Client: How can a binder cover exposed aromatic rings while also satisfying the charges and backbone groups around them? That is the problem on this DUF488 domain-containing protein from Nitrososphaeria, and I have a 72-residue minibinder to start from.

The target: MTIYTDSLTNLSRYKSDYYRIAVSATLPFELQHKMDAWFYDLSPSKSLTDKFERDELDINEYTDLYQKEMSATPAISNIKWIKDYSRRNDVVLLCYEPENMNKCHRHILKQLIENS

The starting binder: ESELQKPLKKLKKLLKKYKKFNKPQKKRLKKHYDYLKEFIEENDDEDSEEYESYADFAERIIEQYTRILENQ

Predicted starting complex, target first:
């Protein structure tokens, strides 16, 4: 099966035939009851996000630091579970960044899961 | 008590509060419970990475549904 990435603004595209996982640090209550799971440990830390938004990191540095954050518990456990679940189920990873933002952590996360 | 049996009991208690969840929430919670119960019944290697990842997943589901109840 396939791991998809999308923006939370496109949640209506995904019905109950997808396992919908929010990977944002925050999630409004209205969306919490619409998600199959909320894995907030798969979002980058505030420190890392702030540095990237302030242009203190290039994309390669951001990617390396994000991958380091995802190598620790509980993030690494969540990644292993998603990998196993995605073998038989379609999964969508959702965060706030627009669908066309190739630099969003959800794309790095997809690669981490597929390569785990 | 195993690392996964404890969260499974917590999920069962959450299911008993079904009147506080809407229909889609009840269905999703029941699916998670049945999924985890089936995994325990089929897997007895509690030291495996797979078992650990399922236990951590269960704790996240418990936390999520507990927050839903608290934020009504």
């Amino acid at each position: 099966m396939t791991i998809y990435t999308d923006s939370l603004t496109n949640l209506s595209r995904y019905k109950s035939d997808y396992y919908r996982i929010a990977v944002s640090a925050t999630l409004p209550f209205e969306l919490q009851h619409k998600m199959d799971a909320w894995f907030y440990d798969l979002s980058p830390s505030k420190s890392l996000t702030d540095k990237f938004e302030r242009d203190e990191l290039d994309i390669n540095e951001y990617t390396d630091l994000y991958q380091k954050e995802m190598s620790a518990t509980p993030a690494i456990s969540n990644i292993k579970w998603i990998k196993d679940y995605s073998r038989r189920n379609d999964v969508v990873l959702l965060c706030y960044e627009p669908e066309n933002m190739n630099k969003c952590h959800r794309h790095i996360l997809k690669q981490l899961i597929e390569n785990s | 008590e195993s690392e996964l049996q404890k969260p499974l009991k917590k999920l069962k208690k959450l299911l008993k509060k079904y009147k506080k969840f809407n229909k889609p929430q009840k269905k999703r919670l029941k699916k998670h419970y049945d999924y985890l119960k089936e995994f325990i019944e089929e897997n007895d290697d509690e030291d495996s990475e797979e078992y650990e990842s399922y236990a951590d997943f269960a704790e996240r589901i418990i936390e999520q549904y507990t927050r839903i109840l608290e934020n009504q």

Consultant: The binder's second helix lies along the target's Y19, H33 and Y85. Its third crosses the target's F39, Y40 and W81, with salt bridges to D41 and K80. All structures and outcomes here are computed predictions from a model's scoring of the interface, not measurements.

Client: What does R to K at position 28, in the binder's second helix, do?

Consultant: It is predicted to bind better and becomes the working design. The arginine hydrogen-bonds to the target's H33 backbone and rests against D36. Lysine gives up the D36 packing but bonds to the backbone of both H33 and K34. Its compact charged tip may suit those carbonyls, although it still sits near the target's positive R20.

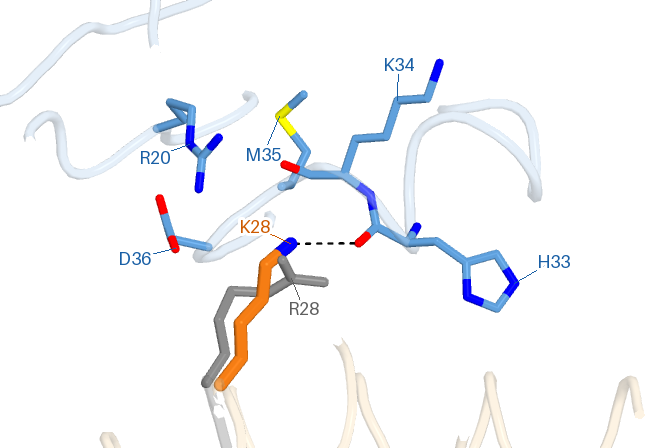
R to K at position 28 near target R20, H33, K34 and D36, with the old side chain gray, the new one orange and target residues blue. Here and below, any dashes link polar atoms that lie close in one sampled model; the discussion ignores those that don't recur across predictions.

Client: And A to S at position 58, in the third helix?

Consultant: The calculation strongly disfavors it, so the alanine stays. That residue has no steady contact with the target, yet with serine the model finds no reliable complex. The contacts don't explain this.

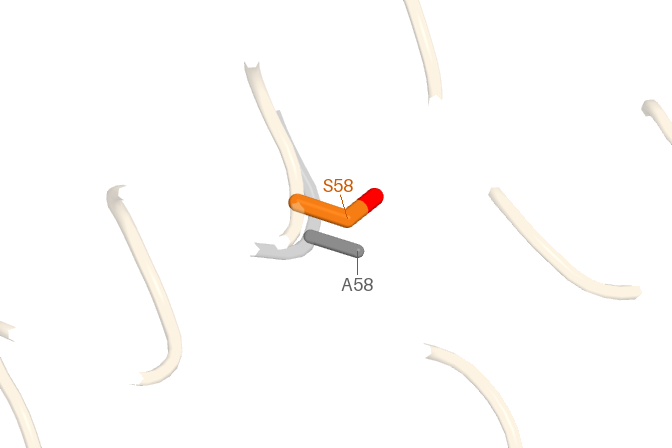
A to S at position 58, with no target residue near enough to draw.

Client: What about H to R at position 32?

Consultant: It is predicted to bind far worse and is dropped. The histidine hydrogen-bonds to the target's Y19 and D36 backbone, while the arginine variant has no dependable placement. A long, charged chain may be unable to reproduce the small ring's bonding geometry.

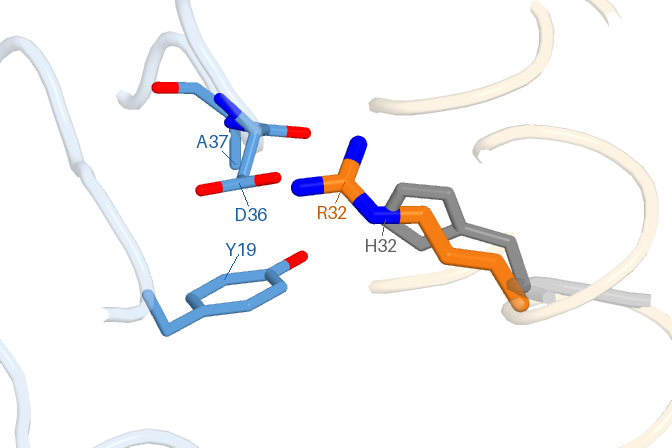
H to R at position 32, laid onto the earlier pose beside target Y19, D36 and A37.

Client: Next is S to I at position 53.

Consultant: This is superior by the score and carries forward. Serine touches only the target's W81, whereas isoleucine packs against both W81 and K80. A branched hydrocarbon plausibly covers the ring and the lysine's carbon stem more fully. Contacts also shift farther along the helix, where the binder's R67 now meets the target's W38.

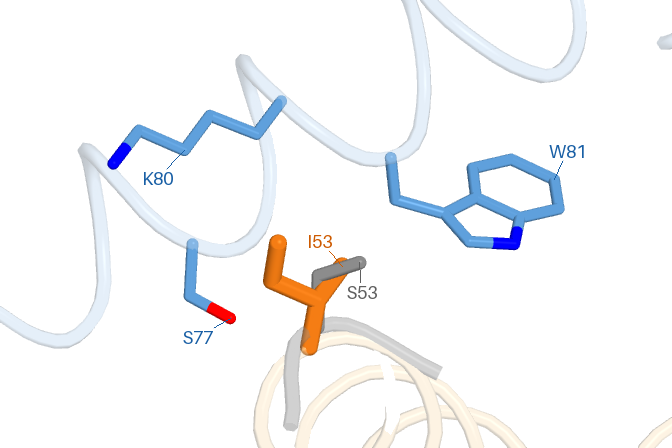
S to I at position 53 with target S77, K80 and W81.

Client: Suppose we combine E to W at position 49, E to Q at position 52 and F to Y at position 57?

Consultant: The combination is far inferior by the score and is set aside. In the working design, E49 pairs with the target's K80, E52 grazes S77, and F57 lies against F39 and W81. The variant has no trustworthy arrangement, and the loss can't be assigned to one mutation.

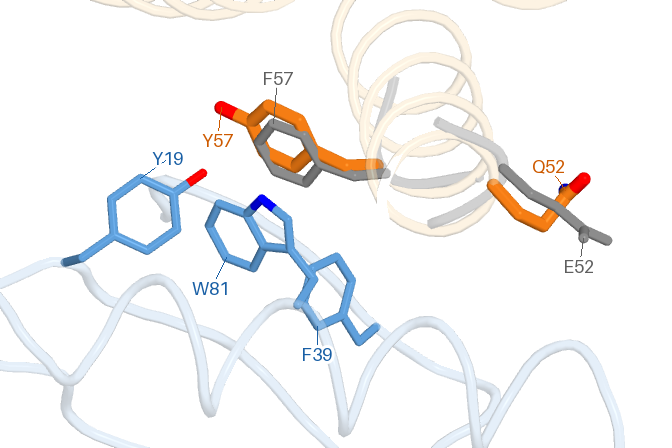
F to Y at position 57 and E to Q at position 52, laid onto the earlier pose near target Y19, F39 and W81.

Client: How does R to N at position 60 fare?

Consultant: It is predicted to bind worse, so arginine remains. R60 packs on the target's F39 and Y40 and forms a salt bridge with D41. The shorter, neutral asparagine keeps only F39. The binder's Q64 also changes backbone partners, so the lost bridge may be only part of the cost.

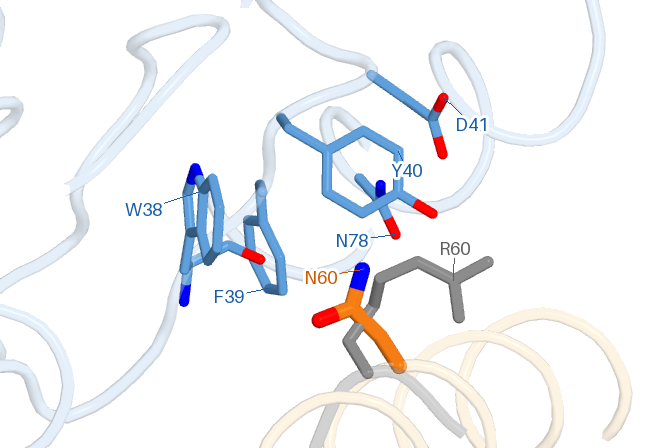
R to N at position 60 near target F39, Y40 and D41.

Client: And E to V at position 63?

Consultant: The calculation disfavors it, and we keep the glutamate. E63 hydrogen-bonds to the target's Y40, while valine cannot make that bond and only brushes the ring. This suggests the position benefits from a polar partner for the tyrosine.

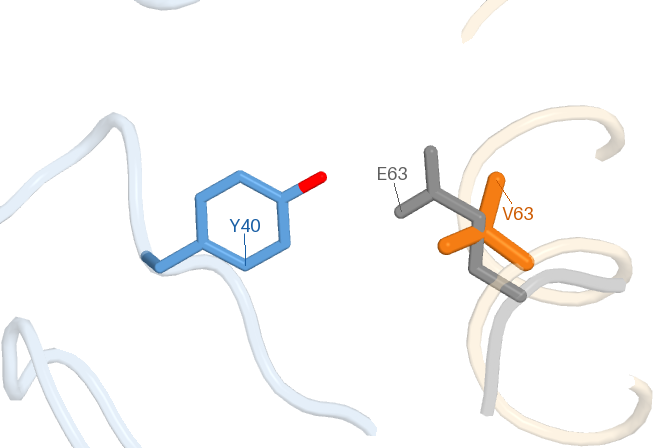
E to V at position 63 beside target Y40.

Client: What if one step makes R to F at position 60, E to D at position 63 and I to V at position 68?

Consultant: That is inferior by the score and isn't kept. F60 packs on the target's W38, F39 and Y40 but gives up the bridge to D41. D63 preserves the bond to Y40. Where I68 rests on the target's H33, V68 merely skims F29. The added aromatic contact apparently fails to offset the other changes, whose individual costs are unclear.

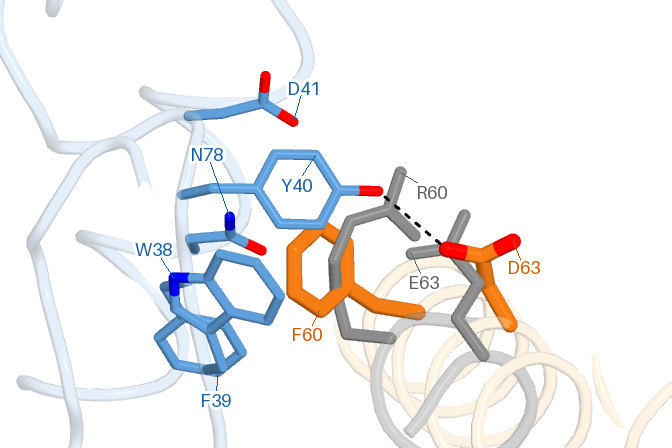
R to F at position 60 and E to D at position 63 near target W38, F39, Y40 and D41.

Client: Now take A to L at position 55, A to S at position 58 and Q to F at position 64.

Consultant: This variant is predicted to bind better, and all three mutations enter the working design. Positions 55 and 58 have no steady target contact before or after. Q64 hydrogen-bonds to the backbone of the target's Q32 and M35, whereas F64 packs across Q32 and the loop from M35 to W38. The binder's Y65 also gains a bond to the target's D36 backbone.

The ring's broad coverage is a plausible explanation, but no variant isolates it. Notice that S58, so costly alone, is tolerated in this company.

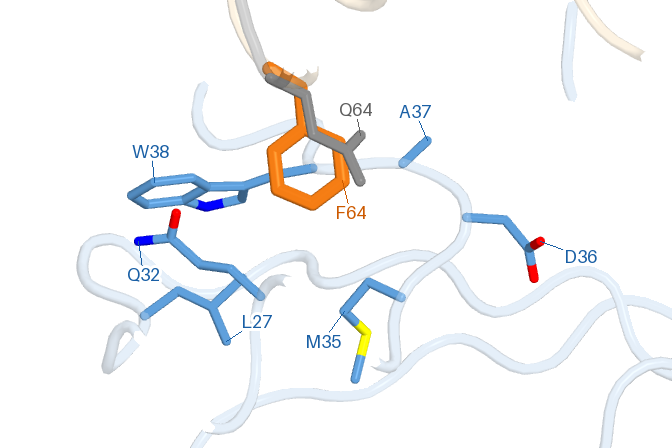
Q to F at position 64 among target Q32, M35, D36, A37 and W38.

Client: What does F to Y at position 57 do by itself?

Consultant: It is disfavored by the calculation, so phenylalanine stays. F57 contacts both the target's F39 and W81, but tyrosine keeps only W81, and the binder's Y35 loses its hydrogen bond to that tryptophan. The added hydroxyl may fit poorly between the rings.

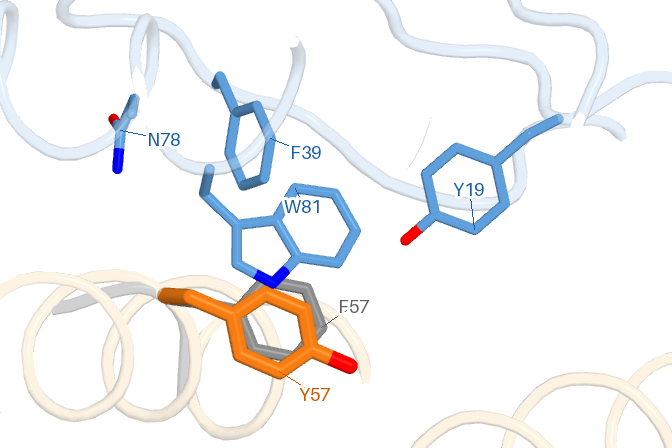
F to Y at position 57 near target Y19, F39 and W81.

Client: Then P to N at position 24, D to Q at position 56 and R to N at position 60?

Consultant: Together they are predicted to bind far worse and are discarded. Unlike the proline, N24 reaches the target, at S16 and D36. Q56 packs on P74 and S77 but loses the aspartate's hydrogen bond to S77. N60 trades the D41 bridge and Y40 packing for a bond to the W38 backbone. The binder's K28 also leaves the target's H33 and M35 backbone for other partners, so the new contacts may reflect a displaced second helix.

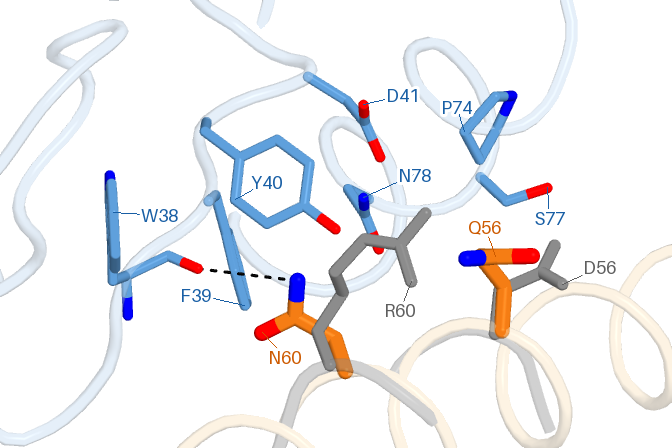
R to N at position 60 and D to Q at position 56 near target F39, D41, P74 and S77.

Client: How about Q to N at position 25, Y to I at position 35 and D to Q at position 56?

Consultant: By the score this is far inferior, and the working design stands. Q25 rests on the target's H33, Y35 bonds to W81 and packs on W81 and Y85, and D56 bonds to S77. With all three replaced, the model cannot place the binder reliably, and any of them could be responsible.

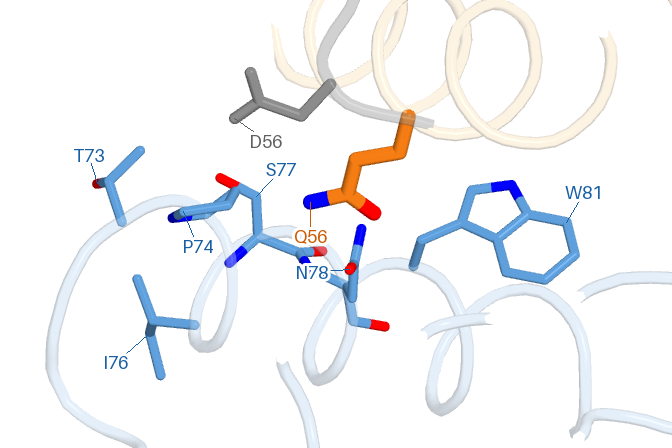
D to Q at position 56, laid onto the earlier pose near target P74, S77 and N78.

Client: And Q to S at position 25, Y to D at position 54 and D to Q at position 56?

Consultant: The calculation heavily disfavors this set, so it goes no further. Besides altering the partners of the target's H33 and S77, it removes Y54, which packs on W81 and hydrogen-bonds to D84. No credible complex emerges. An aspartate there could repel D84, although Q56, shared with the previous two steps, is also suspect.

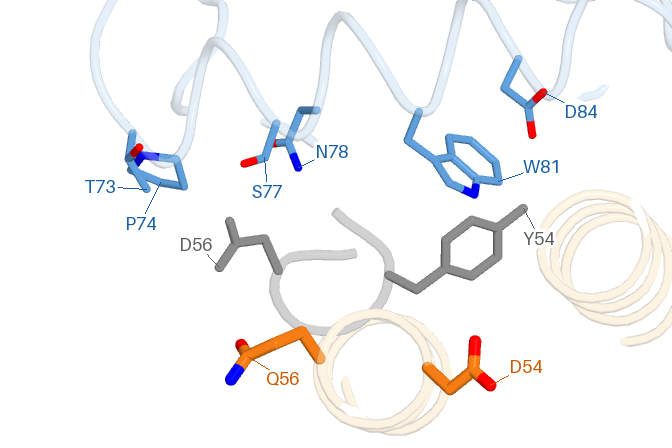
D to Q at position 56 and Y to D at position 54, laid onto the earlier pose near target S77, W81 and D84.

Client: What about R to N at position 60 alone, on the current working design?

Consultant: It comes out about level by the score, and arginine is retained. Asparagine again loses the target's D41 and Y40 and keeps F39, but it also bonds to the W38 backbone, which may compensate. The value of R60 therefore seems to depend on its surroundings. This also points to the mutations at 24 and 56 as contributors to the large loss when all three come together.

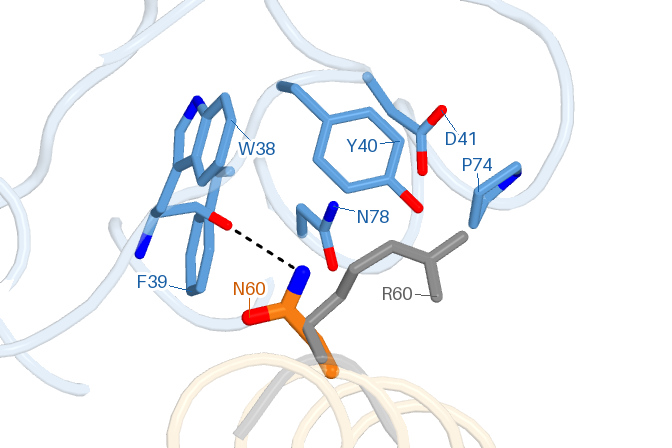
R to N at position 60 near target W38, F39, Y40 and D41.

Client: What happens with F to E at position 57?

Consultant: Predicted binding is far worse, and the mutation is rejected. The ring that packs on the target's F39 and W81 is gone, and the model settles on no convincing complex. Burying a carboxylate among aromatics is probably costly.

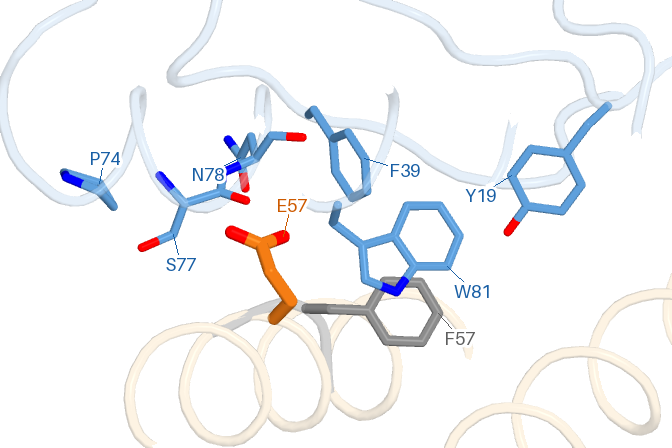
F to E at position 57 near target Y19, F39 and W81.

Client: And F to W at position 57?

Consultant: Tryptophan is inferior by the score, so phenylalanine holds its place. Both touch the target's F39 and W81, but with tryptophan the binder's I53 loses contact with S77. The larger ring may nudge the helix, suggesting that size matters here as well as hydrophobicity.

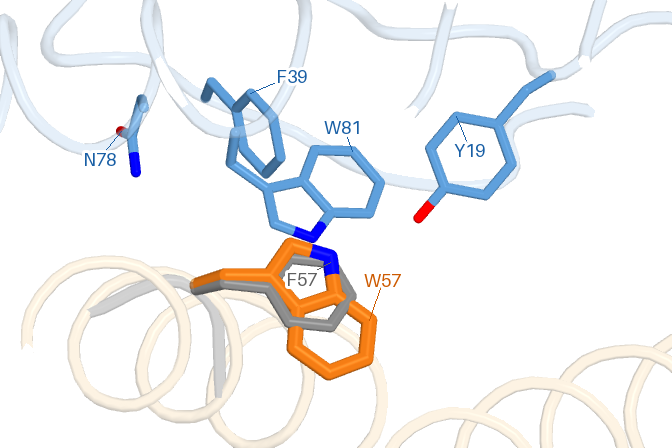
F to W at position 57 near target F39, N78 and W81.

Client: How does E to D at position 49 compare?

Consultant: Predicted binding is essentially unchanged, and glutamate stays. E49 packs against the target's K80 and forms a salt bridge with it, while the shorter aspartate makes no lasting contact. That bridge apparently contributes little.

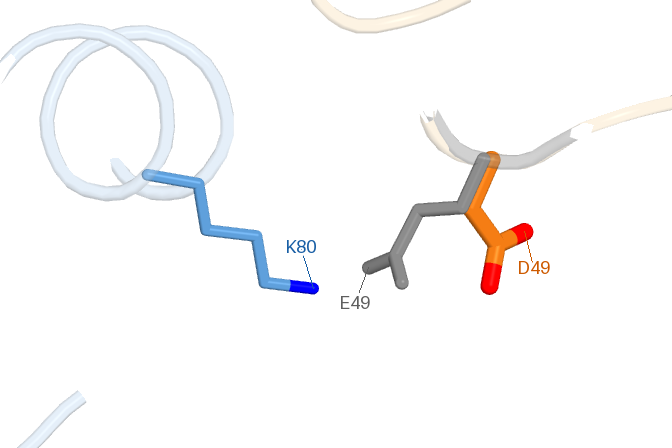
E to D at position 49 beside target K80.

Client: Which design comes out best overall?

Consultant: The one carrying K28, I53, L55, S58 and F64. It is predicted to bind far better than the start, with a confidently modelled interface.

Its sequence: ESELQKPLKKLKKLLKKYKKFNKPQKKKLKKHYDYLKEFIEENDDEDSEEYEIYLDFSERIIEFYTRILENQ

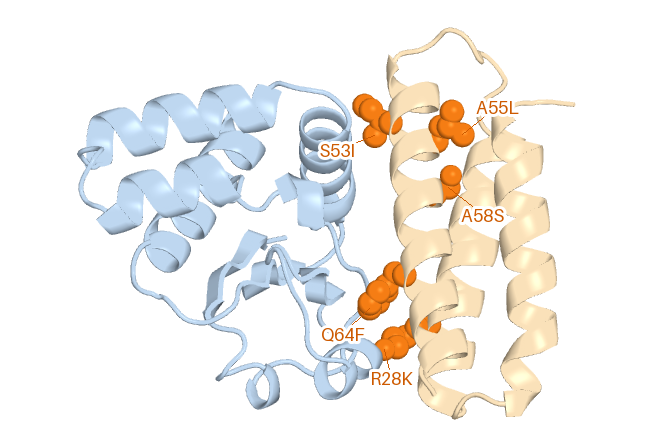
The whole final complex, with the target pale blue, the binder pale orange and the side chains that differ from the start as orange spheres.

Client: So what does this target want from a binder?

Consultant: The predictions favor a closely fitted hydrophobic center: phenylalanine at binder position 57 against the target's F39 and W81, and isoleucine at 53 against K80 and W81. The best design also has F64 on the target's M35 to W38 loop, and Y35 and Y54 around W81, though none of these is tested alone.

Around that center, they favor lysine at 28 for the target's backbone near H33, histidine at 32 for Y19, and a hydrogen-bonding partner such as glutamate at 63 for Y40. Aspartate at 56, facing S77, is worth keeping, since every combination replacing it scores far worse. The salt bridge from 49 looks dispensable, and the one from 60 depends on context.

They argue against charge, a hydroxyl or extra bulk at 57, arginine at 32 and valine at 63. Serine at 58 calls for caution, as it is tolerated only alongside L55 and F64.